User: The target is the corrinoid adenosyltransferase of Candidatus Venteria ishoeyi: MKNLIYTRRGDQGETGLAGGIRIGKDKLRIEVLGDIDELNASLGLLLSETVPEPVATQLRHTQSLLFEMGAELSMPTQAARIQTADTQALETAIDHMQAKLTPLTRFILPAGNRSMALCHLCRTICRRCERHLVALGQHTTGENNEQAEINPDSLCFLNRLSDFLFVAARFTGYQQQQGEHYWQSRTN

The starting minibinder is: RRKYKTRRDRYTAIFLREQLRIAEELLELVESSDDKSESDKALIEFLRAMIERIEKRLAKLTF

This is the structural model for those sequences.
Amino acid sequence: MKNLIYTRRGDQGETGLAGGIRIGKDKLRIEVLGDIDELNASLGLLLSETVPEPVATQLRHTQSLLFEMGAELSMPTQAARIQTADTQALETAIDHMQAKLTPLTRFILPAGNRSMALCHLCRTICRRCERHLVALGQHTTGENNEQAEINPDSLCFLNRLSDFLFVAARFTGYQQQQGEHYWQSRTN
Amino acid sequence: RRKYKTRRDRYTAIFLREQLRIAEELLELVESSDDKSESDKALIEFLRAMIERIEKRLAKLTF
């Protein structure tokens, strides 16, 4: 006997026969949405700290884009919301900050800097979110329309956001540091 | 001793442990502050909830 796909989707909460893959995918989608919400909340906490204005500006824009990404994932039949230009804005911000971080190699910023630690925490959340979004895209079987539901620009954006947060942590430490941090490295 | 069912689960656990370490270090830093603002209290609550979720998830990834 073959169950009609719409007849068994979600009816039992555990999916039933042909829907086992579907339940796993719906659970992954909910998990990714939760990751995006957690990431966005963590960026809000980071924004409540003292961070350089270039970091704060991009973070506020990123929060809006994460809301758009959540809407995009919740409504996969609508047009994509995250665009290539959003990733390019992150790259521009990274390049600007990196231009000022020439003495990267010898300085390990202490864990006592709240803003830097929070940047790294946000980065770990972002990386987990990206991995779950990749897994969601890979969890397709006989669902060609499901590949269209995962916007590749959203994957690129999350990947680059991780890079941005790494550089932002260093840039924040650079801008907020006292001369005492350079004393440990015997700088001029 | 086989700790994880899949390679994906192993990599997930690596990221979660990194996140846990950072969250615990940050929580200790904020909790040691003498004057706690409302944003400090919000961060503490966020970190405690996050740590709890990470620990529960890590327990599910091992057997």

Where is the site?

Reply: On a mostly helical target surface, where Leu45, Leu118, Leu121 and Ile125 lie among acidic Glu31, Asp35, Glu38 and Glu49 and basic Arg114, Arg128 and Arg131. Every structure and outcome here is a model's prediction, not a laboratory measurement.

User: The first step replaces two binder residues, Leu29Glu/Arg53Gln. Is that a predicted downgrade?

Reply: The starting binder has no reliable placement, so their original contacts are unknown. Yes, a downgrade. The variant is also unplaced, leaving the cause open.

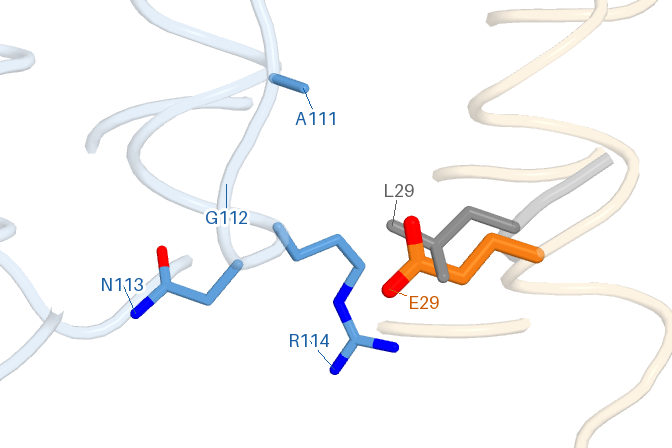
Leu29Glu near target Gly112 and Arg114, with the old side chain gray, the new orange and target residues blue. Each close-up shows one of several predicted models, with close polar atoms joined by dashes; the text follows the consensus of the predictions, so the two can differ.

User: What's the predicted effect of Leu26Ala, in helix 1 of that same unplaced parent?

Reply: Negative. A smaller side chain offers less hydrophobic surface, but without a trustworthy pose that explanation is a guess.

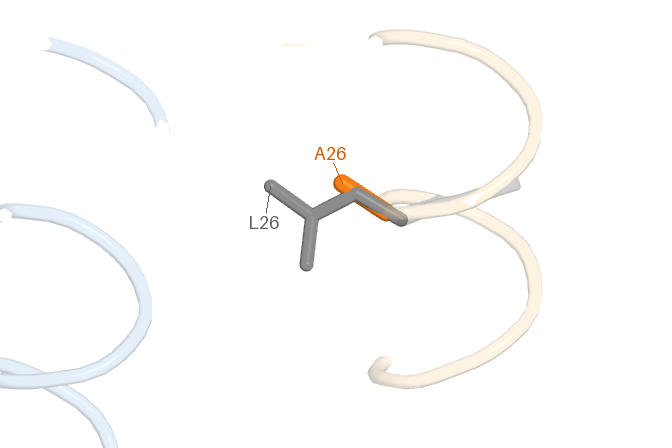
Leu26Ala, with no target residue near enough to draw.

User: What's Arg53His, in helix 2, likely to do to binding?

Reply: Likely diminish it. Histidine is shorter and mostly uncharged, but neither version docks convincingly enough to explain the loss.

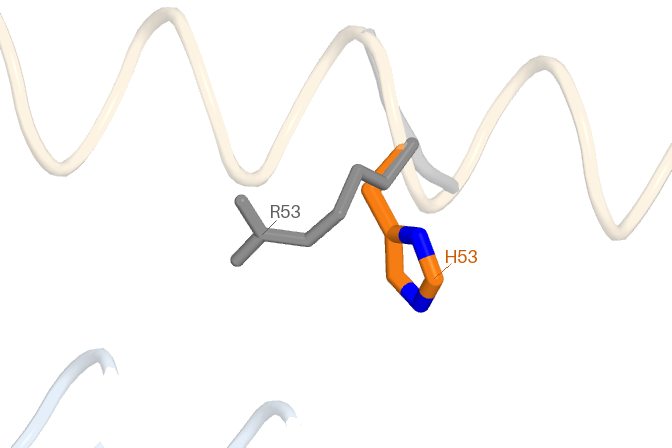
Arg53His, with no target residue within drawing range.

User: Does Arg8Met/Leu29Val, at helix 1 positions without known partners, leave predicted affinity intact?

Reply: No, it drops. The pose remains uncertain, and neither replacement can be singled out.

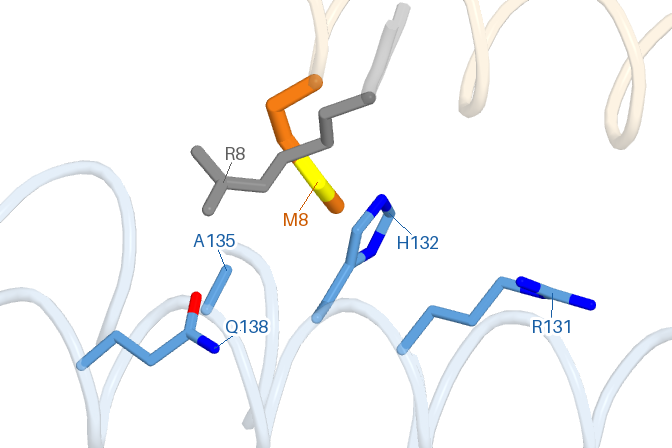
Arg8Met near target Arg131 and His132.

User: Does Gln19Glu, also in helix 1 of the unplaced parent, push predicted affinity up or down?

Reply: Up, greatly. The binder now docks convincingly, with Glu19 lying against target Arg128 and forming salt bridges to it and Arg131. Adding a negative charge beside these arginines probably anchors the helix. This becomes the parent.

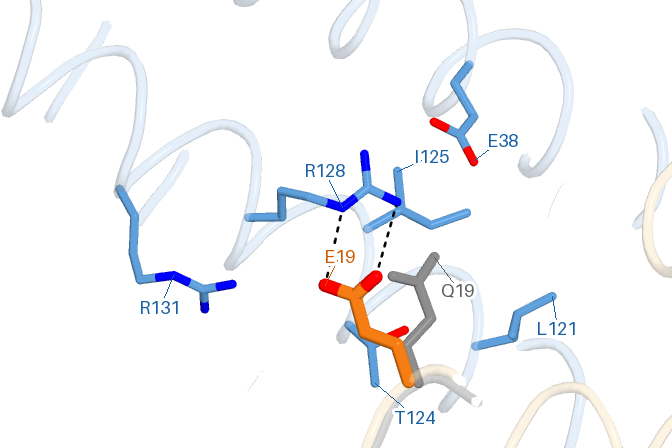
Gln19Glu with target Glu38, Arg128 and Arg131.

User: Binder Leu26 rests on target Arg114, Ala117, Leu118 and Leu121, and Met50 on Leu121 and Ile125. What's the predicted outcome of Leu26Asp/Met50Lys?

Reply: A large reduction, and the pose becomes unreliable again. Burying charges against a hydrophobic patch is probably costly, though either replacement could be responsible.

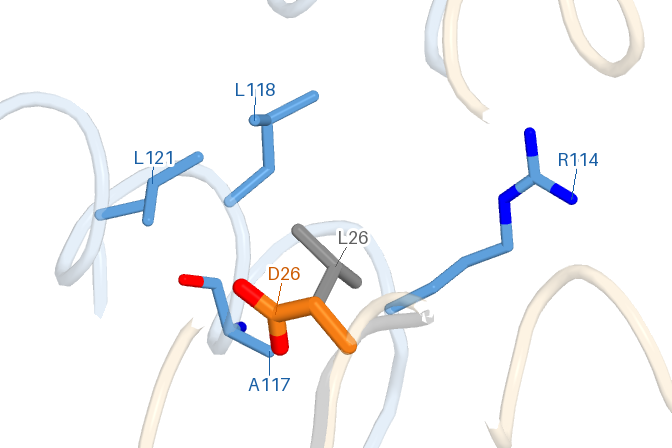
Leu26Asp with target Arg114, Ala117, Leu118 and Leu121.

User: Binder Ser39, in helix 2, only grazes target Ser48. Is Ser39His/Met50Leu a predicted downgrade?

Reply: No, an upgrade, and the new parent. His39 reaches target Leu45 and Ser48 and hydrogen-bonds to Glu49, while Leu50 keeps only Leu121. Binder Leu43 gains Leu45. Glu19 keeps just its Arg128 salt bridge, meets Thr124 and approaches like-charged Glu38. Histidine's reach may help, but the two replacements cannot be separated.

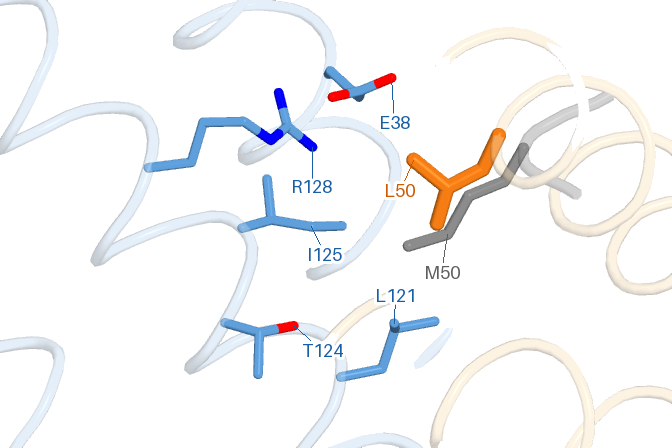
Met50Leu with target Leu121 and Ile125.

User: Binder Arg53 forms a salt bridge with target Glu38. What's the predicted effect of Arg53Lys?

Reply: Neutral. Lysine keeps the bridge, although it sits near positive Arg128, and binder Arg57 switches from target Asp35 to Glu31. Either long cation seems adequate at 53. The parent stays.

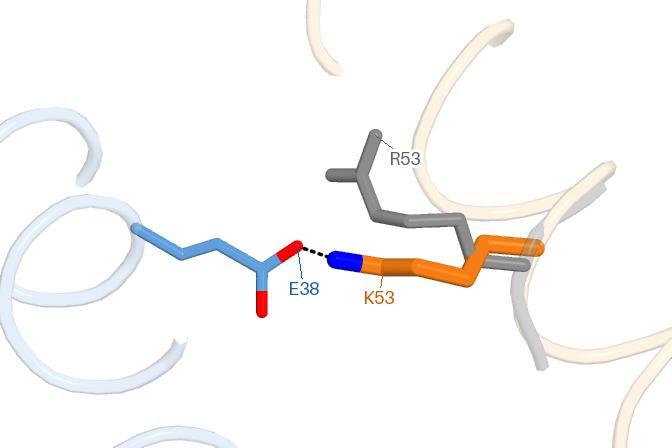
Arg53Lys with target Glu38.

User: Binder Leu26 now contacts target Arg114 and Leu118. What's Leu26Ile/Arg53Lys likely to do?

Reply: Likely nothing. Ile26 settles against Ala117, Leu118 and Leu121, and Lys53 again pairs with Glu38. Both preserve the original chemistry, which probably explains the tie.

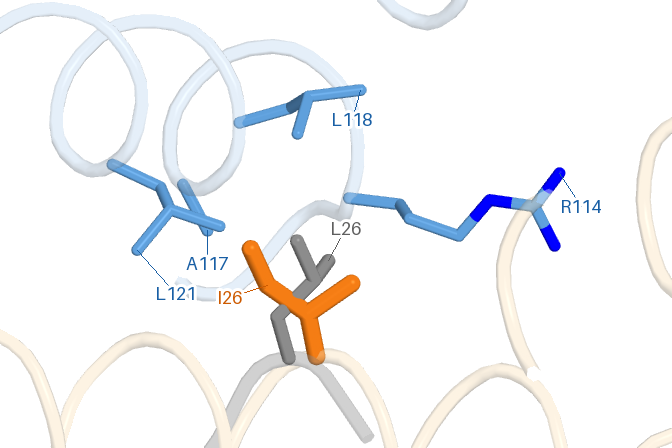
Leu26Ile with target Arg114, Ala117, Leu118 and Leu121.

User: In binder helix 1, Arg21 has no lasting target contact and Val30 brushes target Arg114. Does Arg21Trp/Val30Thr leave predicted affinity intact?

Reply: Yes, intact. Trp21 finds no partner, and Thr30 still only brushes Arg114. Binder Glu18 gains a salt bridge to target Arg123, without evident benefit.

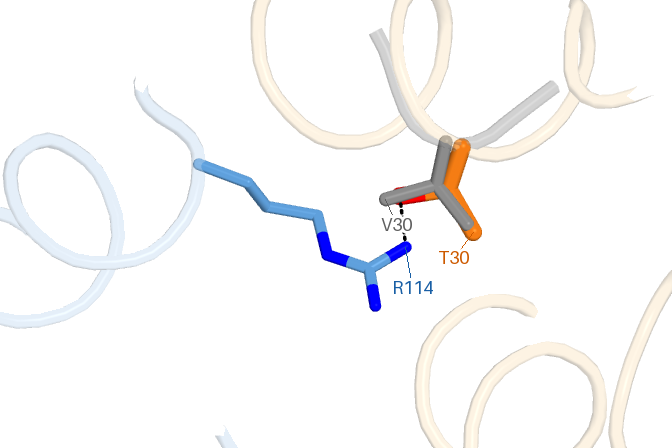
Val30Thr beside target Arg114.

User: Binder Leu50 sits on target Leu121, and Arg53 pairs with Glu38. Which way does Leu50Phe/Arg53His push predicted affinity?

Reply: Down, sharply. Phe50 spreads across Glu38, Leu121 and Ile125, while His53 loses the salt bridge. Binder Phe46 loses Glu38 and Ile125, and Leu43 loses Leu118. Crowding by the ring, the missing charge, or both may be responsible. Arg53His alone also hurt the starting design.

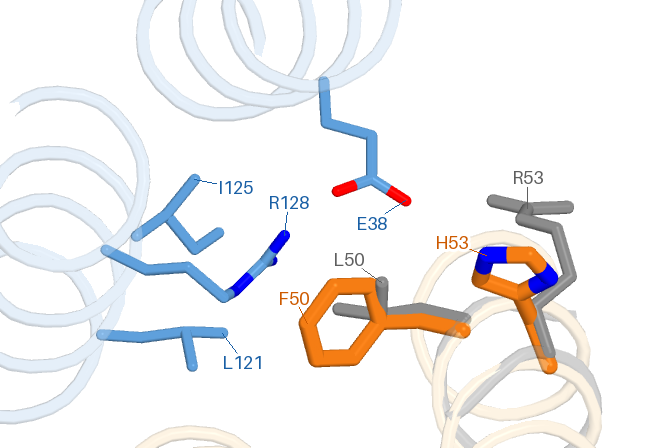
Leu50Phe/Arg53His with target Glu38, Leu121, Ile125 and Arg128.

User: What's the predicted outcome of Val30Thr alone, at that glancing contact with target Arg114?

Reply: No meaningful shift. Threonine makes the same light contact, and binder Leu26 and Leu43 pack a little more widely. Position 30 seems too peripheral for this change in polarity to matter.

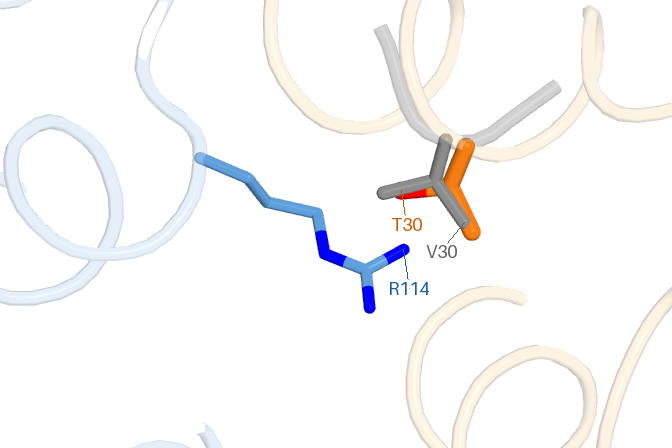
Val30Thr with target Arg114.

User: Binder Glu45 and Glu52, in helix 2, make no consistent target contact. Is Glu45Ala/Glu52Ala a predicted downgrade?

Reply: No, essentially a lateral move. Neither alanine engages the target, so these positions probably lie outside the interface.

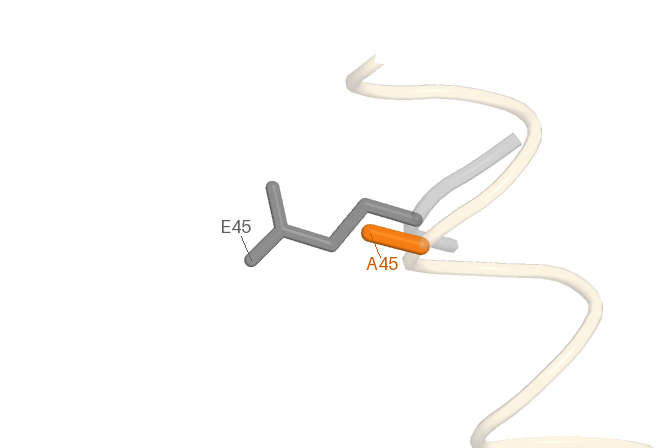
Glu45Ala, with no target residue close enough to show.

User: Binder Glu25 and Ala49 also lack steady partners. What's the predicted effect of Glu25Tyr/Ala49Lys?

Reply: Neutral. Tyr25 lies against target Ala111 and Ala117 and hydrogen-bonds to the Gly112 backbone, while Lys49 stays free. The added contacts bring no clear gain, so the parent stays.

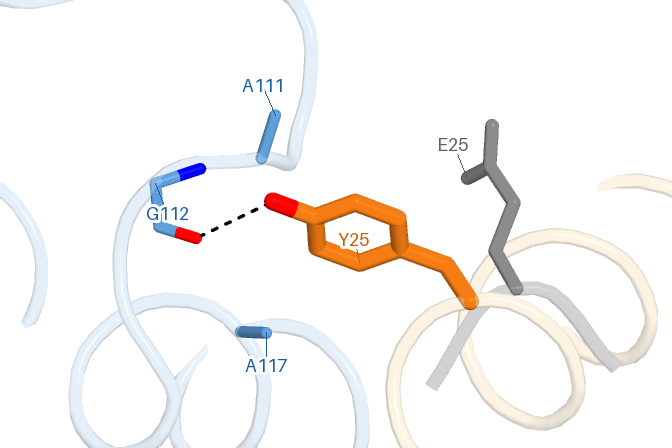
Glu25Tyr with target Ala111, Gly112 and Ala117.

User: Binder Arg57, in helix 2, forms a salt bridge with target Asp35 and lies against Arg128 despite their like charges. What's Arg57Ile likely to do?

Reply: Likely diminish binding severely, and the model can no longer place the binder reliably. Short, uncharged isoleucine cannot pair with Asp35 or Glu31. Earlier variants switch between those partners harmlessly, suggesting that what matters is a positive charge reaching this acidic patch.

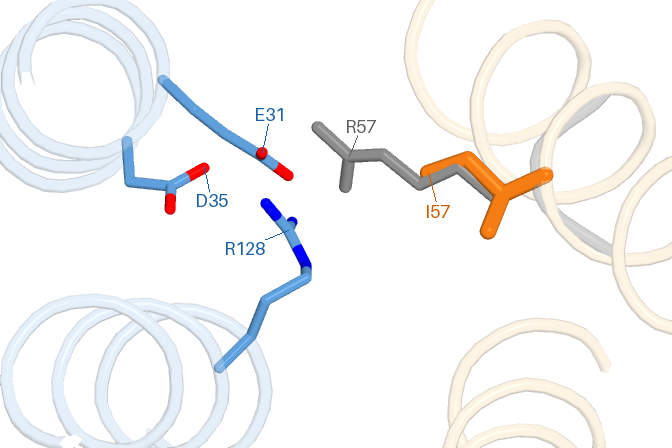
Arg57Ile with target Glu31, Asp35 and Arg128.

User: Does Glu25Tyr alone, replacing that unpartnered helix 1 glutamate, leave predicted affinity intact?

Reply: Yes, intact. Tyr25 again meets target Ala117 and hydrogen-bonds to the Gly112 backbone, while binder Arg57 trades Asp35 for Glu31. The contacts don't explain why the extra hydrogen bond brings no gain.

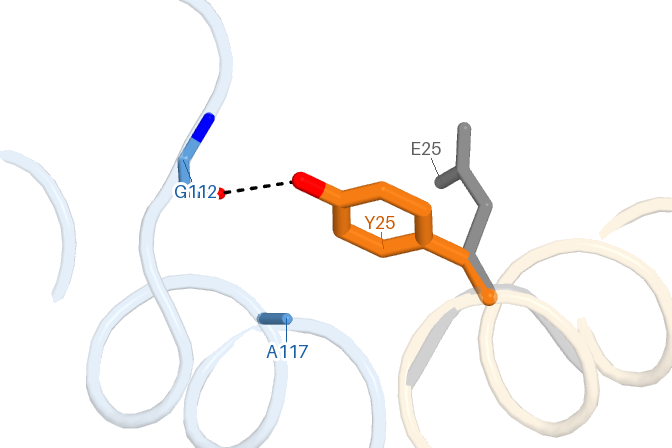
Glu25Tyr with target Gly112 and Ala117.

User: Which design comes out best overall?

Reply: The one carrying Gln19Glu/Ser39His/Met50Leu, predicted to bind far better than the start, with a confident interface: RRKYKTRRDRYTAIFLREELRIAEELLELVESSDDKSEHDKALIEFLRALIERIEKRLAKLTF

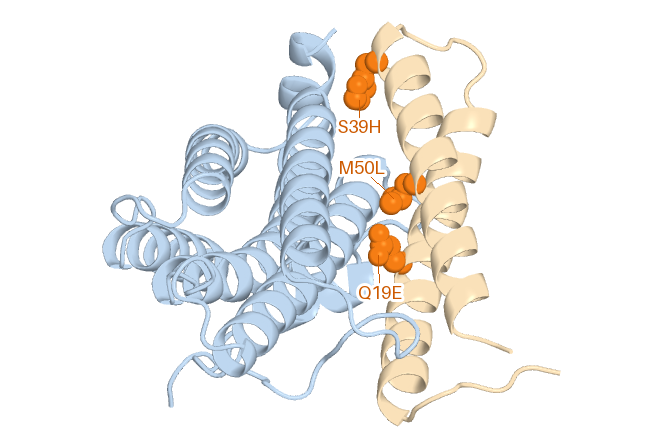
The final complex, with the target pale blue, the binder pale orange and side chains differing from the start as orange spheres.

User: What does this target want from a binder?

Reply: The predictions favor a hydrophobic center flanked by complementary charges. The clearest preferences are glutamate at binder position 19, facing target Arg128, and arginine at 57, facing Asp35 or Glu31. Position 53 suits arginine or lysine opposite Glu38.

In the center, they favor leucine or isoleucine at 26 near target Leu118, and leucine at 50 on Leu121, together with histidine at 39 reaching Glu49. Binder Ile22, Leu43 and Phe46 complete the packing, Phe15 and Leu29 touch its edges, and Asp40 pairs with target Arg114, though no step tests these in a docked parent.

The predictions argue against charging 26 and 50 together, combining phenylalanine at 50 with histidine at 53, or making 57 hydrophobic. The replacements tried at binder positions 21, 25, 30, 45, 49 and 52 make little predicted difference.